# A nanobody against an alanine-rich helix of glutaredoxin 2

A surface made largely of alanine gives a binder little to hold: methyl groups, stretches of backbone and few side chains that can form hydrogen bonds. That is the problem at this site on glutaredoxin 2 from Actinomycetes, where an alanine-rich helix carrying an arginine and a glutamate lies beside a proline-containing loop and a strand with hydrophobic side chains.

The target sequence is: MKATLGITLIGRQGCHLCEEAQNILAGVIARFAAENPLIEYVIDDVDVDSDLELRDKYSDEVPVLLINGQQVAFLKFDADRIYSRLGDFAKN

The starting nanobody is: EVQLVESGGGLVQPGGSLRLSCAASGYTFSIDAIGWYRQAPGKGREFVAAILRGLPDSYADSVKGRFTISRDNSKNTVYLQMNSLRAEDTAVYYCAAITWIRSLRWYWGQGTQVTVSS

Every structure and outcome here comes from computation, not from measurement. Residues are numbered sequentially along each chain, without an antibody numbering scheme. All replacements are in the binder, and each variant is compared with the parent sequence, meaning the best design up to that point.

## The binder's face against the helix

Per the model, binding after A33V/I98Y drops sharply. In the parent sequence, binder I98 rests on target A33 and A34, while the binder's own A33 just grazes target A30 and A34. Both replacements add bulk against the helix, so crowding is plausible, but the variant cannot be placed reliably enough to show it.

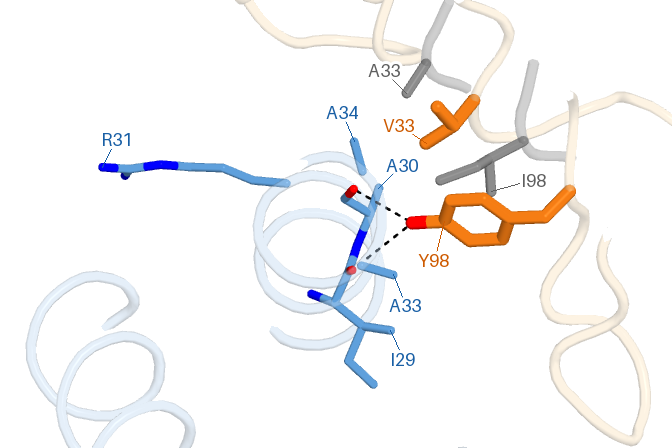
A33V/I98Y beside target A30, A33 and A34, with old side chains in gray, new ones in orange and target residues in blue. Each close-up shows one of several predicted models, with close polar atoms joined by dashes; the text follows the consensus of the predictions, so the two can differ.

With L55V/S58L applied, predicted binding is greatly reduced, and no dependable arrangement of the complex emerges. Binder S58 in CDR2 hydrogen-bonds to target E35, which a leucine side chain cannot do. Valine also shortens binder L55, which only brushes target G27 and R31. The missing hydroxyl is the more obvious suspect, although the pair does not isolate it.

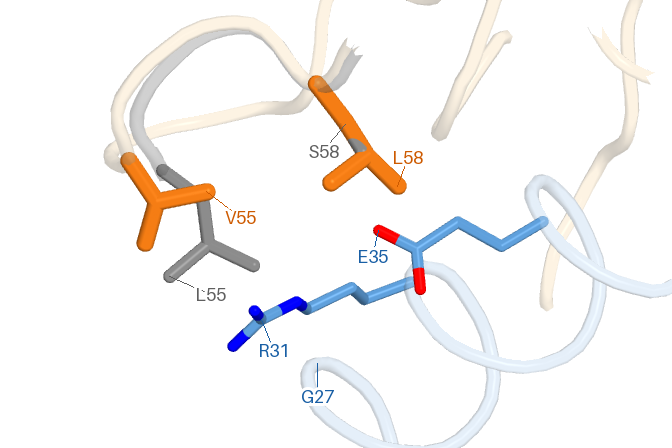
L55V/S58L superimposed on the parent complex, with target G27, R31 and E35.

Following A50M/I98N, the modelled complex is far less stable, and its geometry is uncertain. Asparagine puts a polar amide where binder I98 covers the methyl groups of target A33 and A34. Methionine, meanwhile, may need more room than binder A50 has beside target A34.

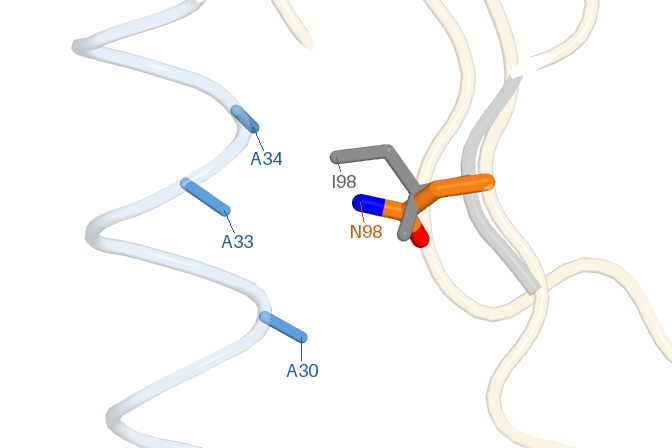
I98N superimposed on the parent complex, with target A30, A33 and A34.

Computed binding after S58G/I98S moves steeply downward, again without a trustworthy placement. These replacements remove the binder's hydroxyl facing target E35 and most of the hydrocarbon that position 98 lays on target A33 and A34. Since both side chains shrink, lost contact is a likelier explanation than crowding.

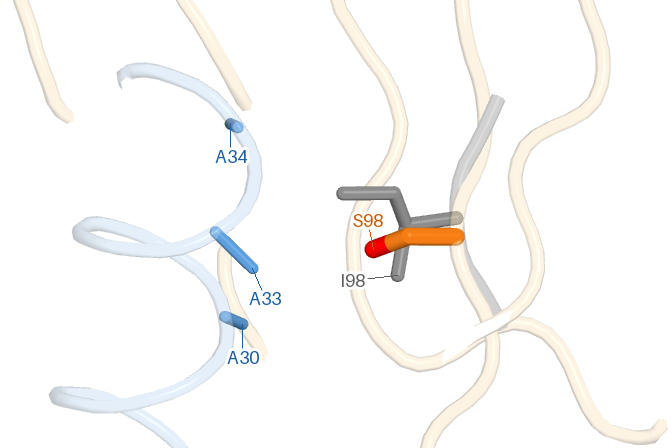
I98S beside target A30, A33 and A34.

With L52E/S58A applied, binding is expected to be much weaker. Binder L52 lies against target R31, so a glutamate there might seem to offer a salt bridge. But arginine also has a hydrocarbon stem that suits leucine, and alanine at binder position 58 gives up the hydrogen bond to target E35. The variant finds no convincing orientation, and the starting design remains the parent sequence.

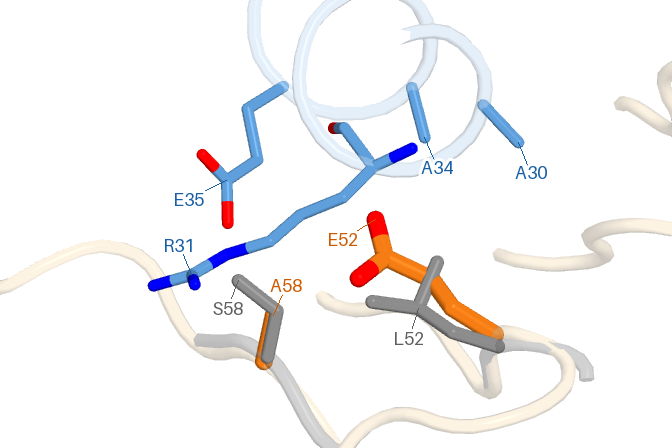
L52E/S58A superimposed on the parent complex, near target R31 and E35.

## The CDR loops around target A30 and R31

Following D32E/L55I, the predicted complex is about as stable as before. Glancing contacts become fuller ones, with binder E32 against target A30 and binder I55 against target R31, and binder I98 also reaches target A30. The added contact brings no clear benefit, and neither replacement is carried forward.

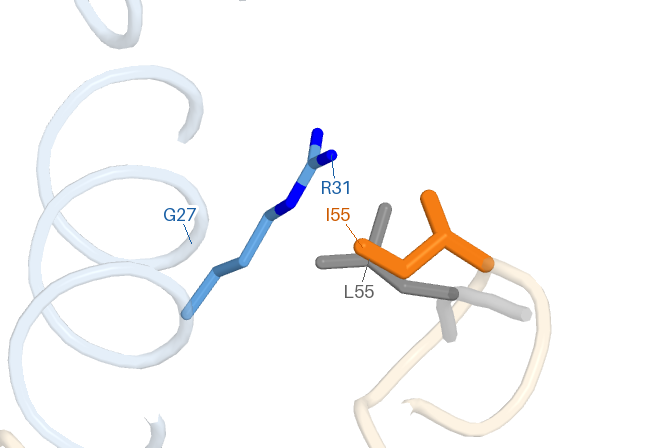
L55I beside target G27 and R31.

Per the model, binding after L52I/R102G moves upward, and this variant becomes the parent sequence. Binder I52 keeps the contact with target R31 and adds target A30, while binder L104 gains target I43. Binder position 102 makes no persistent contact as either arginine or glycine. The gain could come from isoleucine's different branching, or from a more flexible, less positive CDR3.

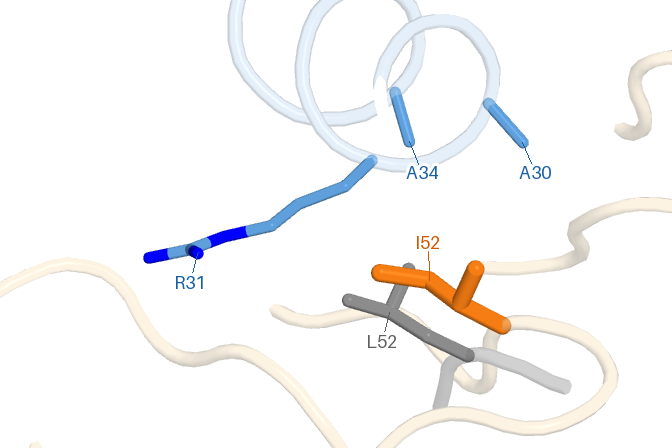
L52I beside target A30, R31 and A34.

With I52L/W100I applied, predicted binding is enhanced, and both replacements are kept. Binder position 52 returns to leucine and gives up target A30. At binder position 100, tryptophan lies across target A26, I29 and I43, whereas isoleucine sits on A26, I29 and A30, all on the helix. A compact aliphatic side chain may fit this shallow surface better than a broad indole, though the reversion could also contribute.

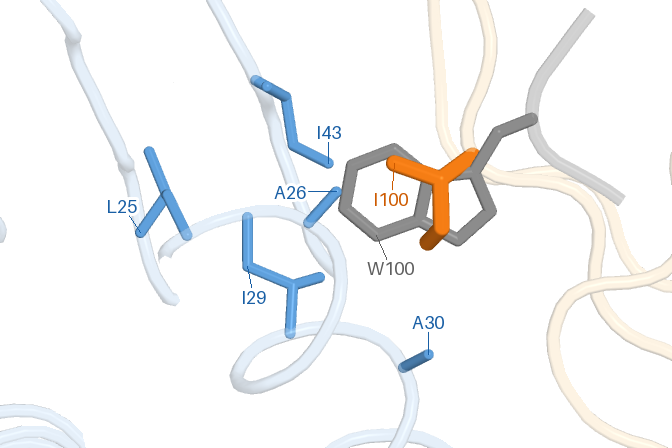
W100I among target A26, I29, A30 and I43.

Following L52N/S58A, the modelled complex is much less stable. The nanobody shifts on the target. Binder N52 still meets target R31, but binder A58 only skims R31 and E35, and the hydrogen bond to E35 is gone. As with L52E/S58A, the cost may lie in a polar residue at position 52, the lost hydroxyl, or both.

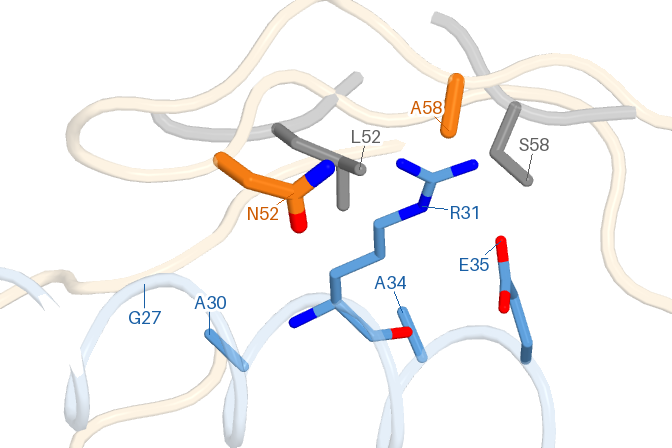
L52N/S58A beside target A30, R31, A34 and E35.

## The helix end and the CDR3 loop

Computed binding after A50W/W106R falls far below that of the parent sequence. Binder W106 covers target A33 and P37, and aromatic rings generally make good partners for proline. Arginine still touches target P37 and hydrogen-bonds to the backbone of target A33, but the bulky binder W50 finds no lasting contact. Binder F47 also loses target A34, and binder L104 loses target I43, suggesting a wider disturbance than the new bond can repay.

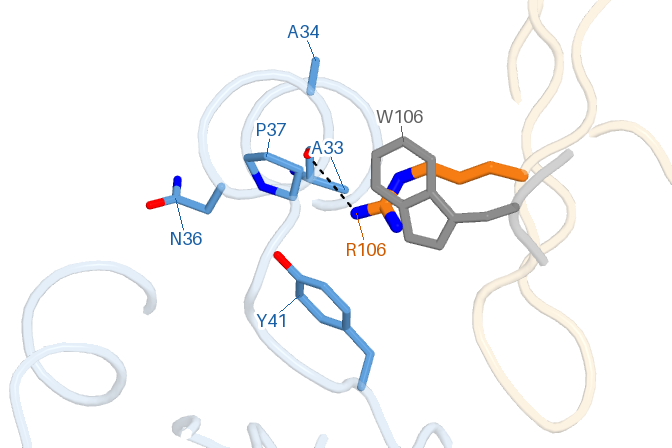
W106R beside target A33, A34, P37 and Y41.

With T99V/S103E applied, binding is predicted to improve, and this variant becomes the parent sequence. Neither position touches the target consistently before or after, so contacts do not explain the gain. Valine might favor a useful CDR3 conformation, or the added negative charge might act indirectly, but both ideas are conjecture.

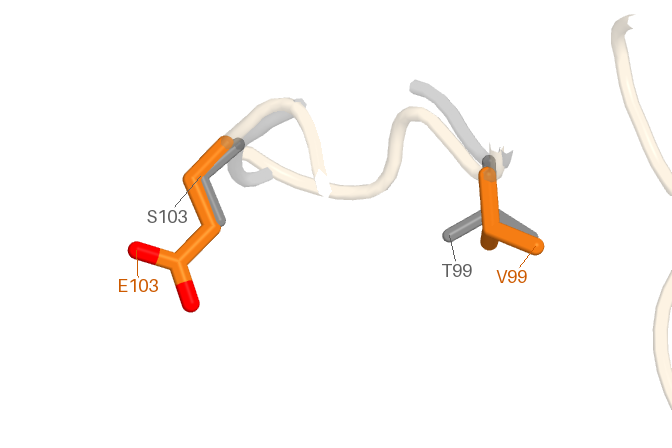
T99V/S103E in the binder, with no target residue near enough to be drawn.

Following V99T/I100W, the computed complex is far less stable. Binder I100, which in this parent sequence sits on target I29 and A30, gives way to a tryptophan spanning A26, I29 and I43, while binder T99 makes no regular contact. Binder L55 slides from target R31 to G27, and binder W106 picks up target A34. The result agrees with a preference for isoleucine at position 100, but the simultaneous loss of V99 prevents a clean assignment.

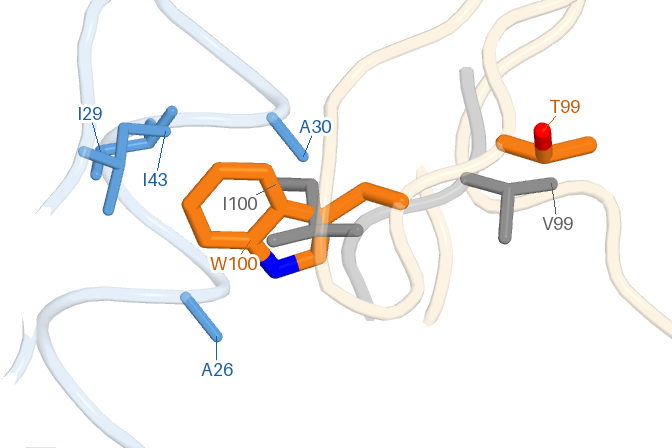
V99T/I100W with target A26, I29, A30 and I43.

## CDR1 and CDR3 along the helix

Per the model, binding after D32Y/E103T moves downward. Binder D32 hardly reaches target A30, whereas tyrosine lies on both A26 and A30. Binder position 103 still has no regular partner. Either the ring carries a cost that the contacts do not reveal, or losing E103 outweighs it; both replacements also remove negative charge.

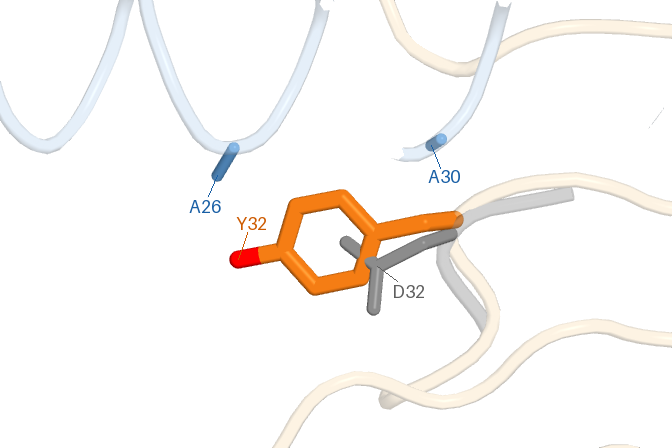
D32Y beside target A26 and A30.

With A33V/I98F applied, expected binding is reduced. Binder V33 now presses on target A30 and A34, and binder F98 adds target A30 to the alanines that isoleucine already covers. Elsewhere, binder W108 gains target P37, but binder W106 loses target A33 and binder L55 trades target R31 for G27. Extra bulk at the center seems to come at the expense of the surrounding fit.

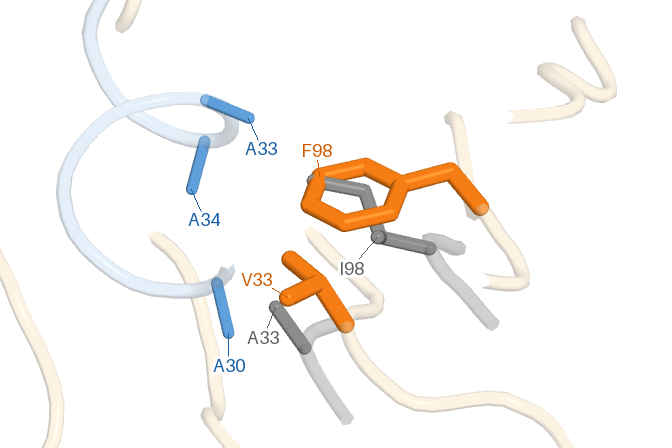
A33V/I98F facing target A30, A33 and A34.

## The neighboring strand and the rim of the site

Following G102A/L104H, the predicted complex is much less stable. Binder L104 rests on target Y41, whereas histidine sits on target I43, and binder position 102 loses its faint touch on I43. The changes spread: binder I98 loses target A33, binder L55 moves from target R31 to G27, and binder I101 and W106 gain target A26 and A34, respectively. A less flexible residue at 102 or a more polar one at 104 may be reseating the loop.

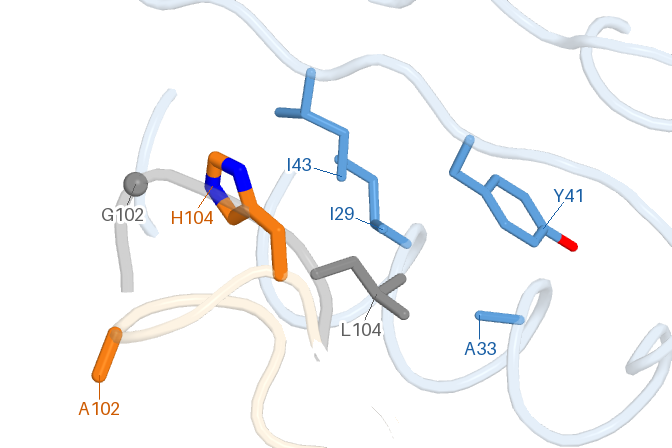
G102A/L104H with target I29, A33, Y41 and I43.

Modelled binding after S58A/L104G declines sharply, leaving no reliable bound geometry. The replacements strip away the binder's hydrogen bond to target E35 and its leucine contact with target Y41. These lie on different sides of the interface, so losing both plausibly leaves the nanobody poorly oriented.

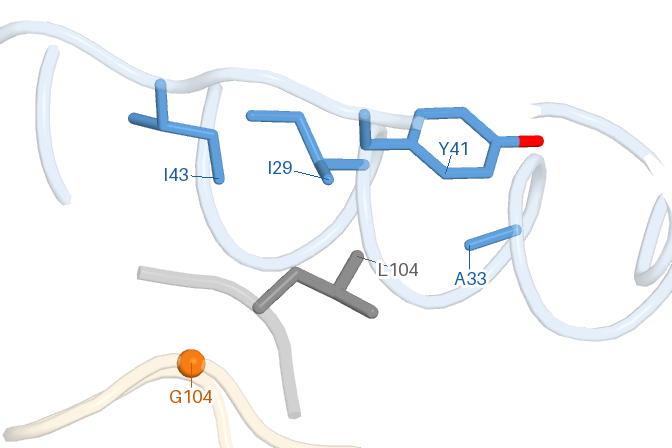
L104G superimposed on the parent complex, with target I29, A33, Y41 and I43.

With D32L/E103T applied, predicted binding is greatly reduced. Binder L32 reaches target A26 in place of aspartate's light touch on A30, and binder T103 has no consistent contact. This variant differs from D32Y/E103T only at position 32, so leucine appears less well tolerated there than tyrosine. The cost of E103T itself remains unresolved.

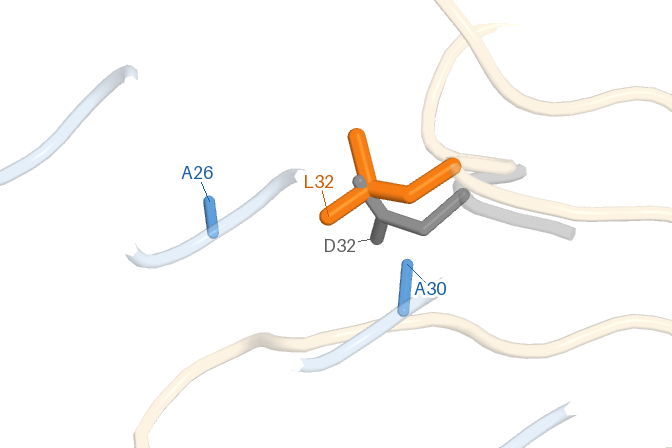
D32L beside target A26 and A30.

Following L55W/I98T, the computed complex is far less stable. Binder W55 keeps target R31, reaches target A79 and hydrogen-bonds to the backbone of target G27, while binder L104 gains target A33. Binder T98, however, lets go of target A33 and A34 and only grazes A30. A reasonable reading is that additions at the rim cannot make up for lost hydrophobic contact at the center.

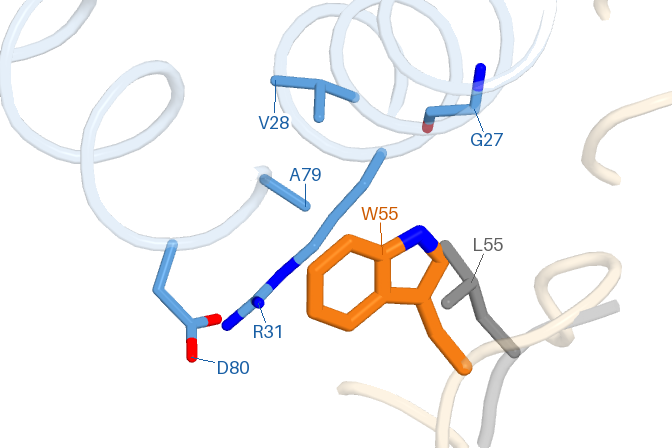
L55W with target G27, R31 and A79.

## The interface as a whole

The best design comes from the T99V/S103E variant and carries T99V/W100I/R102G/S103E relative to the start, all in CDR3. It is predicted to bind far better than the starting nanobody, and its interface is modelled with confidence.

Its sequence is: EVQLVESGGGLVQPGGSLRLSCAASGYTFSIDAIGWYRQAPGKGREFVAAILRGLPDSYADSVKGRFTISRDNSKNTVYLQMNSLRAEDTAVYYCAAIVIIGELRWYWGQGTQVTVSS

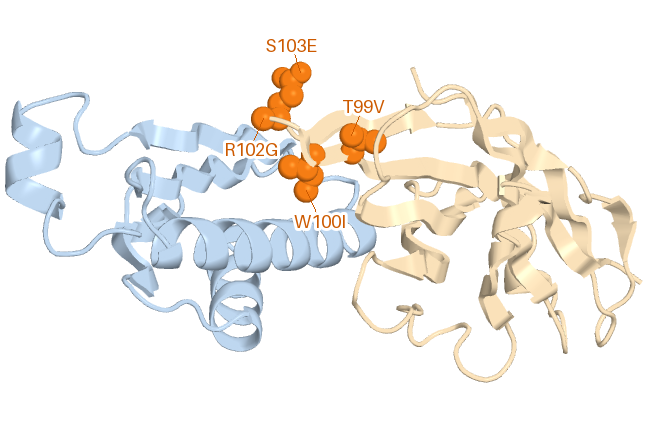
The final complex, with the target in pale blue, the binder in pale orange and the side chains that differ from the start as orange spheres.

The predictions favor medium-sized aliphatic side chains along the helix: binder I98 on target A33 and A34, binder I100 on target I29 and A30, and binder L52 and L55 against target R31. Aromatic residues gather at the helix end, with binder F47 on target A34 and E35 and binder W106 on target A33 and P37, while binder L104 extends the patch to target Y41. Polar anchoring comes from binder S58, hydrogen-bonded to target E35, and from binder Y37, which bonds to the backbone of target A34 and also touches P37. Binder V99, G102 and E103 accompany the gains without firm contacts of their own.

Because the replacements come in pairs, these individual preferences are inferences. Still, every variant that replaces binder S58 or I98 fares worse in the predictions, as do those with a polar residue at 52, a large one at 50, arginine at 106, or histidine or glycine at 104. The predictions favor keeping the serine hydroxyl and a close aliphatic fit over the alanines, and avoiding bulk that adds local contacts while displacing its neighbors.